User: The target is the bacterial toxin RelG: MTWTVEFDDSAAKELRKLDRQAQQEILKYFRERIATNNDPRCFGKPLSQNLTGLWRYRVRDYRMICTIEDHRLVVLVLQVGHRKKIYK

The starting nanobody, numbered sequentially along its chain, is: QVQLVETGGGLVQPGGSLRLSCTASGYTFSEYAMNWVRQAPGKGLEWLSGINQLGNIKYYVDSVKGRFTISRDNAKNTLYLQMNSLQPDDTAVYFCARSEELFDRASMDYWGQGTQVTVSS

This is the structural model for those sequences.
Amino acid sequence: MTWTVEFDDSAAKELRKLDRQAQQEILKYFRERIATNNDPRCFGKPLSQNLTGLWRYRVRDYRMICTIEDHRLVVLVLQVGHRKKIYK
Amino acid sequence: QVQLVETGGGLVQPGGSLRLSCTASGYTFSEYAMNWVRQAPGKGLEWLSGINQLGNIKYYVDSVKGRFTISRDNAKNTLYLQMNSLQPDDTAVYFCARSEELFDRASMDYWGQGTQVTVSS
């Protein structure tokens, strides 16, 4: 069973504002580590102790906030940004 | 020469479904990201959805999310768009276009001729 990554419209807009190298590295990370046959939780960190289901992934100074939809085998990217700017 | 040909358009009632196909030739299909773009009558171009080379990273604009599904079959050199729950506002010419990378709109260099989708009672 293979996981697919989807970008929410807001996350796609955020990604397109980054320089080309950052975009390529983030897309490579999702392609090679997350959109695979393996459990995507292995590479992420849950953001909350509660049942919200938000997960953070890291590429250099960039962070990607996702939700994991087990019923569709989809990791949905909700936010992308530099570590100093994300969450704000 | 690079060629993209869309098929599957037509007239459909509101709430109906259509599946668009885009058949590619003249290049190595699996090396490029693919996109669906539409143009409603009298309107500009709207980038609806994109899919990476392997088909494992996808994007949808909010207006079609949950209703449209992008997919590709690299063995058949074919891109697909499954369109469900169609509404009159979806009436447009639908184009496929390749790009070097997902989200790289500036590299969309070859486009098909388009296929008309009309949603009307």

Expert: All structures and binding effects discussed here are computed, not measured.

User: Does Y59→N in the nanobody leave predicted binding unchanged?

Expert: No, predicted binding drops sharply. In the parent, Y59 of CDR2 hydrogen-bonds to target D9 and rests against target D9 and A12. Asparagine may be too small to cover this helical patch, but the variant has no reliable modelled pose to confirm that.

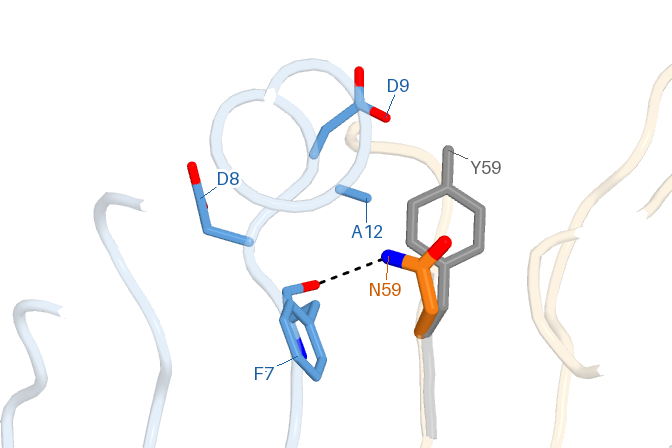
Y59→N near target F7, D8, D9 and A12, with the old side chain gray, the new one orange and target residues blue. Only one of the repeated predictions is pictured each time, with dashes for its possible hydrogen bonds; some don't hold up in repeat predictions, and the text doesn't count them.

User: Gain, loss or no change from F103→K?

Expert: A large predicted loss. F103 in CDR3 nestles among target F7, A12, L15, R16 and L27. The lysine variant cannot be placed with confidence, plausibly because a positive charge suits neither this mostly nonpolar pocket nor its arginine.

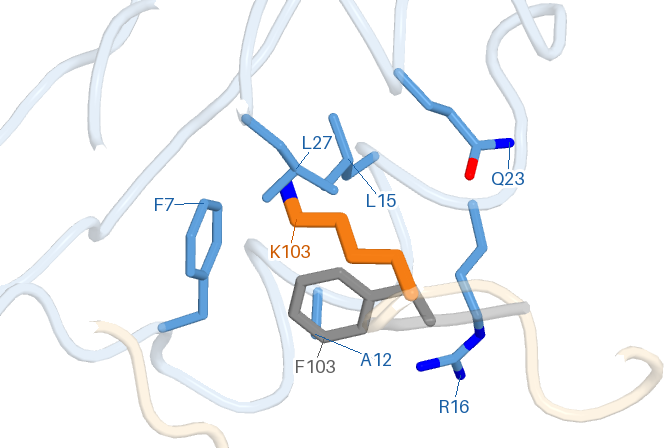
F103→K overlaid on the parent's pose, with target F7, A12, L15, R16 and L27.

User: Is L54→D + R105→D a gain-of-affinity pair?

Expert: Yes, predicted affinity improves, and this variant becomes the parent. L54 in CDR2 lies against target R31, while R105 in CDR3 sits near the like-charged target R16. Each new aspartate only grazes its arginine, so the benefit may come from relieved repulsion and better charge matching. Neither mutation can be credited alone.

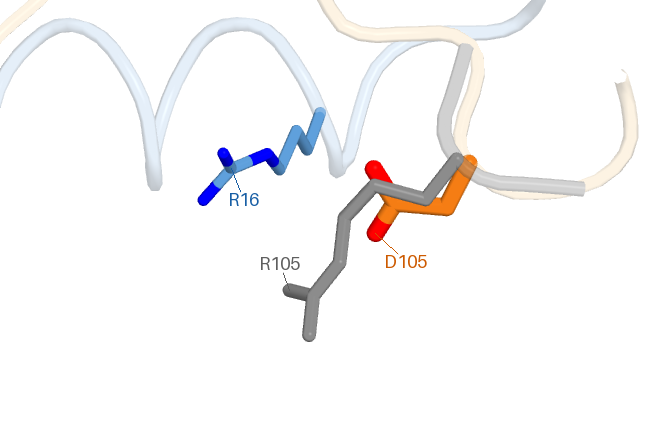
R105→D beside target R16.

User: Assess whether the D54→E + K58→I variant is likely to gain or lose affinity.

Expert: Likely neither; predicted affinity holds, and the parent stays. In CDR2, the longer E54 reaches target R31. I58 keeps lysine's contact with target T4 and its backbone hydrogen bonds to target V5 and F7, and also touches target E6. Binder I57 loses contact with target V5, which may offset these additions.

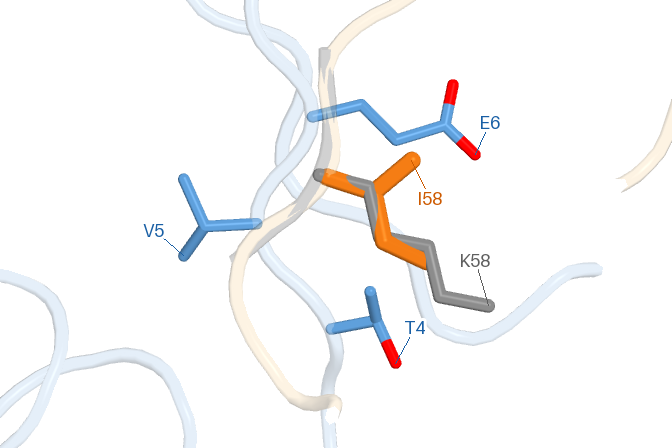
K58→I beside target T4, V5 and E6.

User: Does D104→E leave binding unchanged?

Expert: Yes, predicted binding is about the same. Either acid at this CDR3 position forms a salt bridge with target R20, suggesting that charge matters more than exact length. The parent keeps D104.

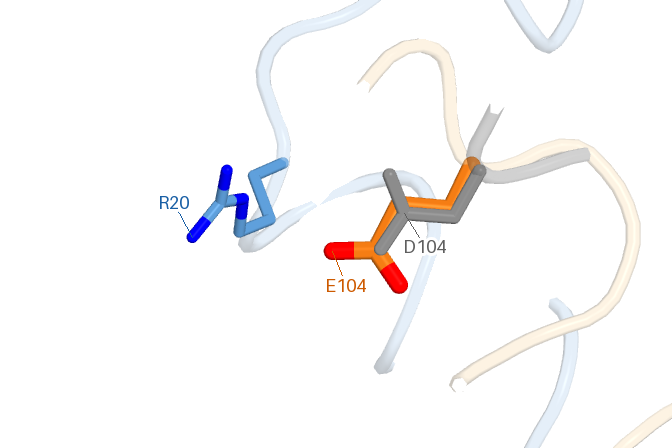
D104→E beside target R20.

User: Gain, loss or no change from K58→I + L102→G?

Expert: A large predicted loss, with no dependable pose. In the parent, K58 pairs with the target's strand and L102 of CDR3 just brushes target L27. Since K58→I is tolerated alongside D54→E, suspicion falls on glycine, which could loosen the loop that carries binder F103. The pair does not isolate that effect.

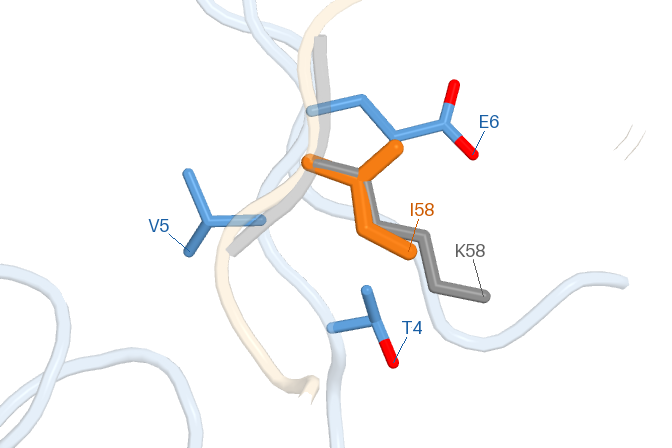
K58→I overlaid on the parent's pose, with target T4, V5 and E6.

User: Is Y59→I a gain-of-affinity mutation?

Expert: No, it reduces predicted affinity. Isoleucine touches target F7 but gives up tyrosine's contacts with target D9 and A12, hydrogen bond included. Binder D62 gains a backbone hydrogen bond to target D9, while binder W47 and I57 lose target R16 and V5, respectively. A nonpolar side chain alone seems unable to replace the tyrosine.

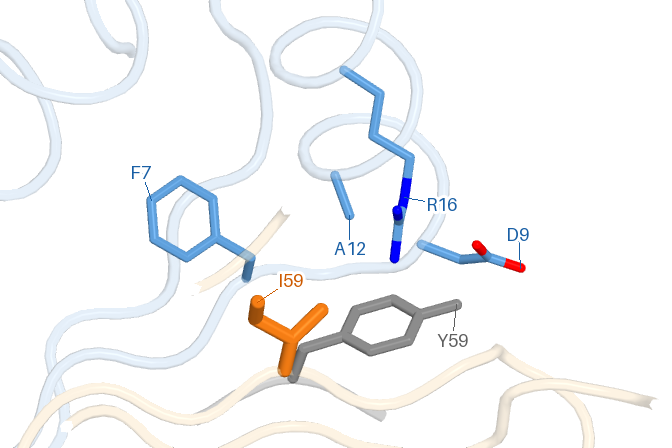
Y59→I among target F7, D9, A12 and R16.

User: Is the L102→I variant likely to gain or lose affinity?

Expert: It is predicted to lose affinity. Isoleucine sits more firmly against target L27 than leucine does, but binder I57 loses its contacts with target V5 and F30. Branching close to the backbone may shift the fit, improving one contact at a cost elsewhere.

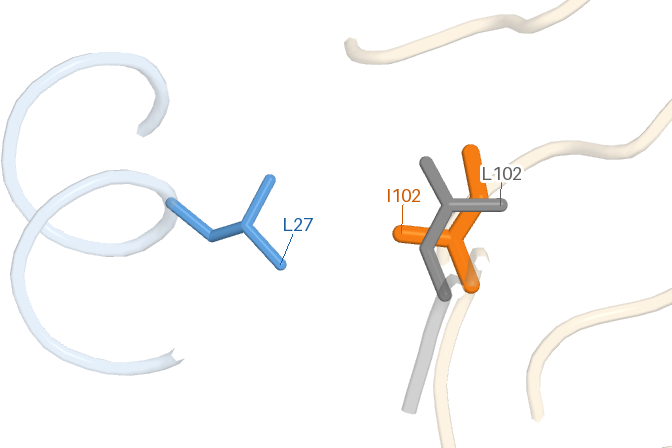
L102→I beside target L27.

User: Does Y59→D leave binding unchanged?

Expert: No, predicted binding falls steeply. Aspartate loses the hydrogen bond to target D9 and only skims target F7, A12 and R16. Binder K58 also loses its backbone bond to target F7, and new polar links from binder D54 and N56 to target R31 do not compensate. Together with asparagine and isoleucine, this suggests that the site needs tyrosine's reach and ring.

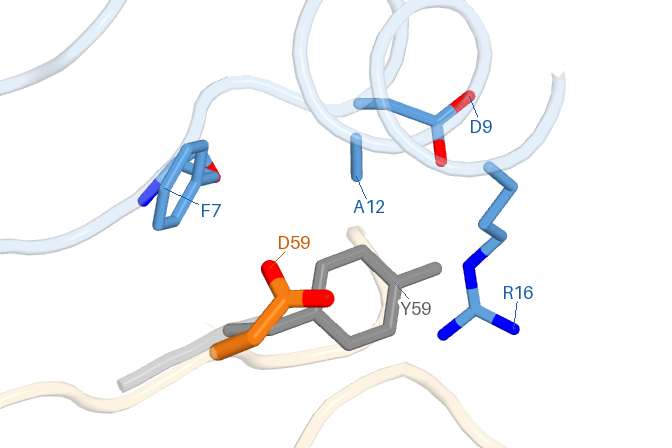
Y59→D among target F7, D9, A12 and R16.

User: Gain, loss or no change from I57→F?

Expert: A predicted loss. Both side chains at this CDR2 position contact target V5, F7, L27, F30 and R31, so the ring finds no new partner. Neighboring binder N56 loses its hydrogen bond to the backbone of target A35, perhaps because the extra bulk displaces the loop.

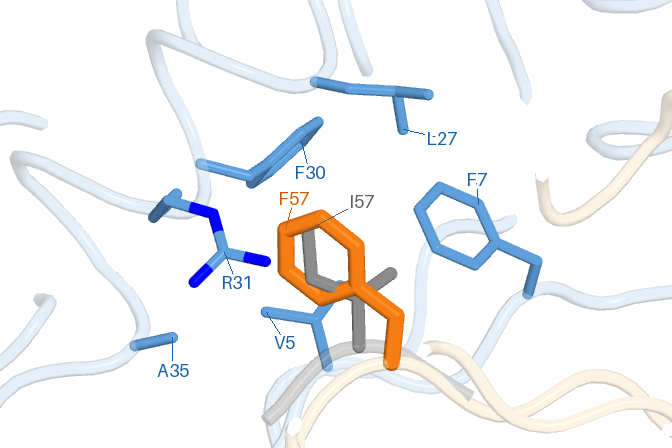
I57→F among target V5, F7, L27, F30, R31 and A35.

User: Is K58→Y + F103→Y a gain-of-affinity pair?

Expert: No, it greatly reduces predicted affinity. No trustworthy pose shows what becomes of the parent's strand pairing at K58 or its pocket contacts at F103. Burying a hydroxyl near target F7, L15 and L27 could be costly, though either mutation may contribute.

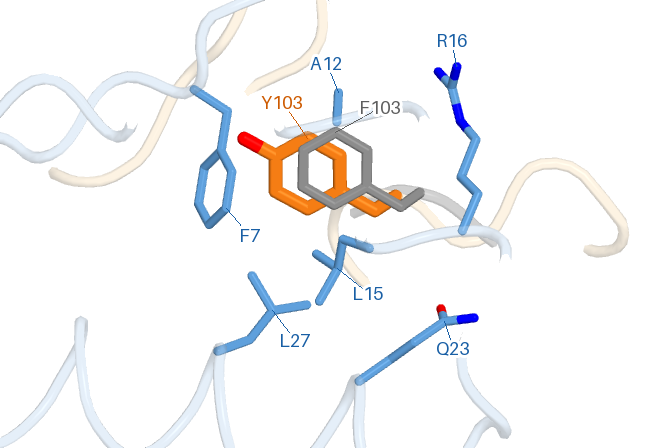
F103→Y overlaid on the parent's pose, with target F7, A12, L15, R16 and L27.

User: Assess whether N56→L + F103→D is likely to gain or lose affinity.

Expert: It is predicted to lose a great deal, and its pose is uncertain. The parent's N56 hydrogen-bonds to the backbones of target V5 and A35, and leucine's side chain cannot hydrogen-bond. Aspartate at binder position 103 offers a small, charged group to a greasy pocket. Both are plausible causes.

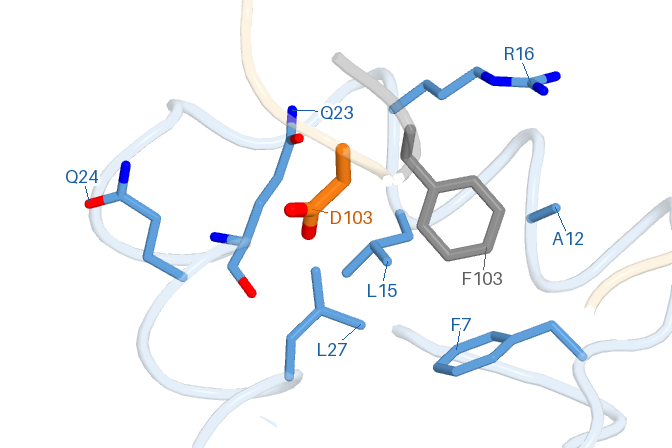
F103→D overlaid on the parent's pose, with target F7, A12, L15, R16 and L27.

User: Does N52→Y + F103→R leave binding unchanged?

Expert: No, predicted binding is far weaker, and no convincing pose emerges. N52 in CDR2 has only glancing contact with target R31, and tyrosine adds bulk there. Arginine replaces the pocket-filling ring with a positive charge. That echoes F103→K, although a contribution from N52→Y cannot be excluded.

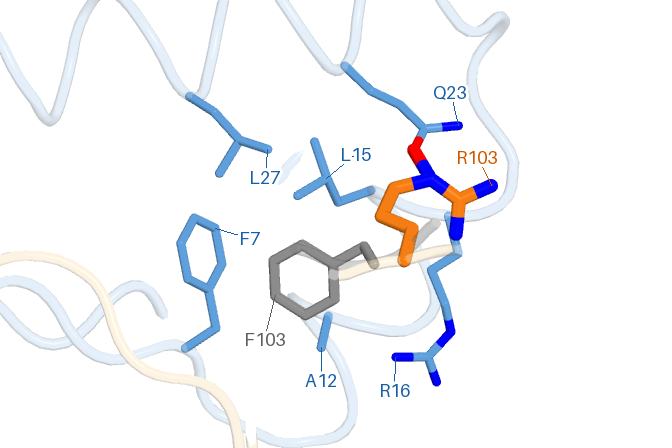
F103→R with target F7, A12, L15, R16 and L27.

User: Gain, loss or no change from K58→W?

Expert: A predicted gain, and this variant becomes the parent. Tryptophan retains the contact with target T4 and the backbone bonds to target V5 and F7. It also lies against target E6 and hydrogen-bonds to it, so a broad ring with an NH donor appears to suit this strand.

The surroundings adjust too. Binder Y59 now hydrogen-bonds to target R16, and binder V61 and D62 gain contacts with target D9. These changes seem to outweigh the loss of binder W47's contact with target R16, I57's with target L27, and N56's hydrogen bond to target A35.

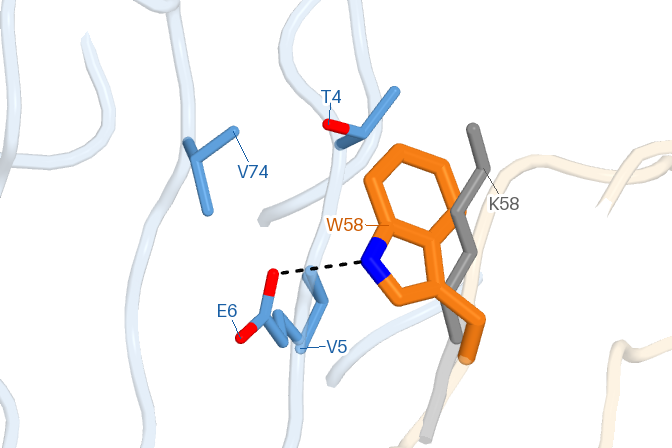
K58→W beside target T4, V5, E6 and V74.

User: Is W58→H a gain-of-affinity mutation?

Expert: No, it lowers predicted affinity. Histidine preserves the backbone pairing and the contact with target T4, but neither covers target E6 nor bonds to it. Binder Y59 swings back from target R16 to D9, and the contacts just gained by binder V61 and D62 vanish. The smaller ring probably lacks the reach.

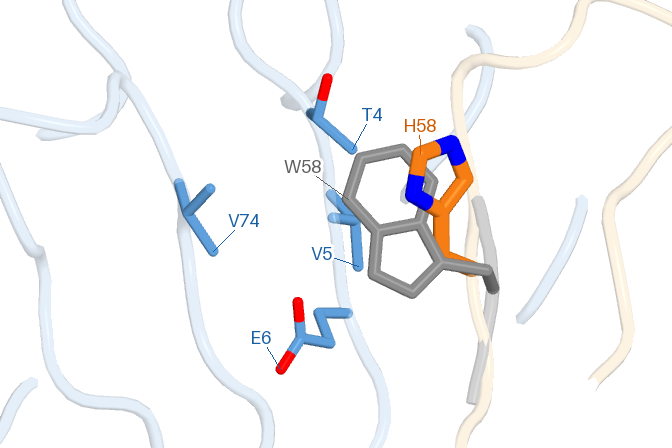
W58→H beside target T4, V5, E6 and V74.

User: Is the E100→N variant likely to gain or lose affinity?

Expert: It is predicted to gain affinity, and it becomes the parent. E100 in CDR3 forms a salt bridge with target R20, whereas asparagine makes no lasting contact with the target. The contacts do not explain the improvement.

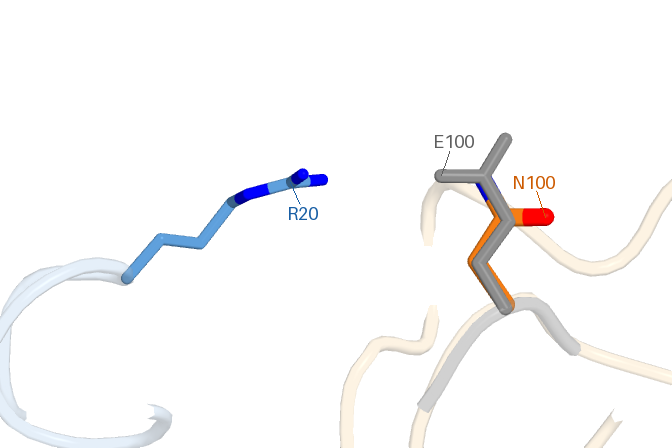
E100→N near target R20.

User: Does W58→F leave binding unchanged?

Expert: No, predicted binding goes down. Phenylalanine still covers target T4 and E6 and keeps the backbone pairing, but its ring cannot donate the hydrogen bond to target E6. Binder Y59 shifts from target F7 and R16 to D9, and binder V61 loses target D9. An aromatic surface alone appears insufficient to match tryptophan.

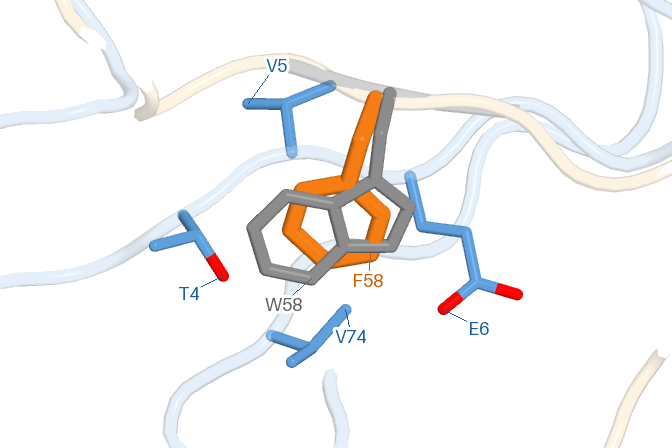
W58→F beside target T4, V5, E6 and V74.

User: Gain, loss or no change from N100→K + D105→E?

Expert: Essentially no predicted change, so the parent stays. Neither residue at binder position 100 engages the target steadily. In this parent D105 forms a salt bridge with target R16, which E105 loses, while binder Y59 settles against that arginine. The bridge may be dispensable, or its loss may be compensated.

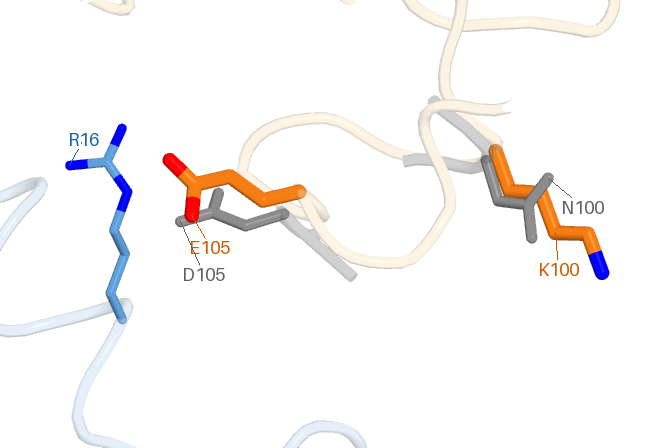
N100→K + D105→E with target R16.

User: Is D104→T a gain-of-affinity mutation?

Expert: No, it reduces predicted affinity. Threonine gives up the salt bridge with target R20 and only brushes target Q23, while binder L102 loses contact with target L27. Since glutamate is tolerated here, the negative charge is probably what counts.

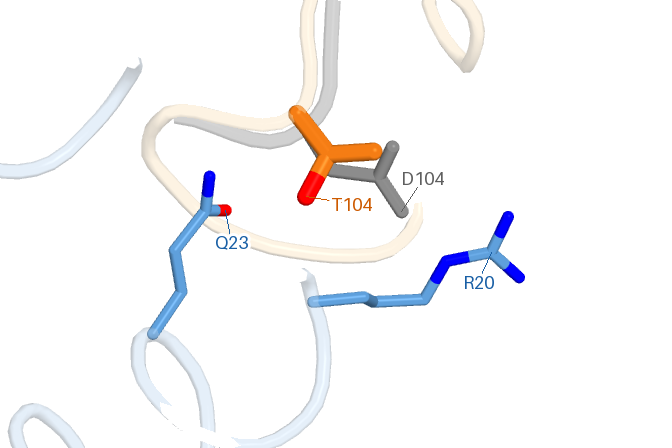
D104→T near target R20 and Q23.

User: Which design comes out best overall?

Expert: The one carrying L54→D + K58→W + E100→N + R105→D. It is predicted to bind far better than the starting nanobody, with a confidently modelled interface.

Its sequence is: QVQLVETGGGLVQPGGSLRLSCTASGYTFSEYAMNWVRQAPGKGLEWLSGINQDGNIWYYVDSVKGRFTISRDNAKNTLYLQMNSLQPDDTAVYFCARSNELFDDASMDYWGQGTQVTVSS

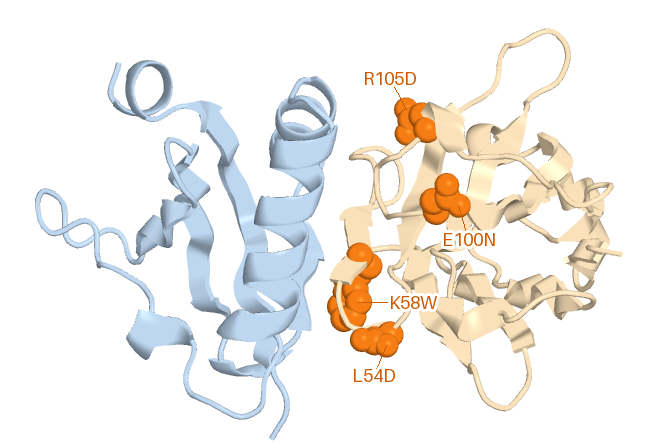
The final complex, with RelG pale blue, the nanobody pale orange and the side chains that differ from the start as orange spheres.

User: What does RelG want from a binder?

Expert: The predictions favor a CDR2 that pairs with the target's strand, through backbone bonds from binder positions 56 and 58 to target V5 and F7. Tryptophan does best at 58, where it both covers and hydrogen-bonds to target E6. On either side, binder I57 fits against target V5, F7, F30 and R31, and binder Y59 spans target F7, A12 and R16. The framework adds contacts that these variants do not test, including salt bridges from binder K65 to target E6 and D8.

In CDR3, they favor phenylalanine at 103 for the pocket formed by target F7, A12, L15, R16 and L27, with leucine at binder position 102 and an acid at 104 facing target R20. Aspartates at binder positions 54 and 105, near target arginines, help as a pair. At binder position 100, asparagine is preferred to glutamate, so a modelled salt bridge is not always worth keeping.

In the binder, the predictions argue against charge at 103, smaller side chains at 59, a bulky ring at 57, smaller rings in place of W58, isoleucine or probably glycine at 102, and removing the acid at 104.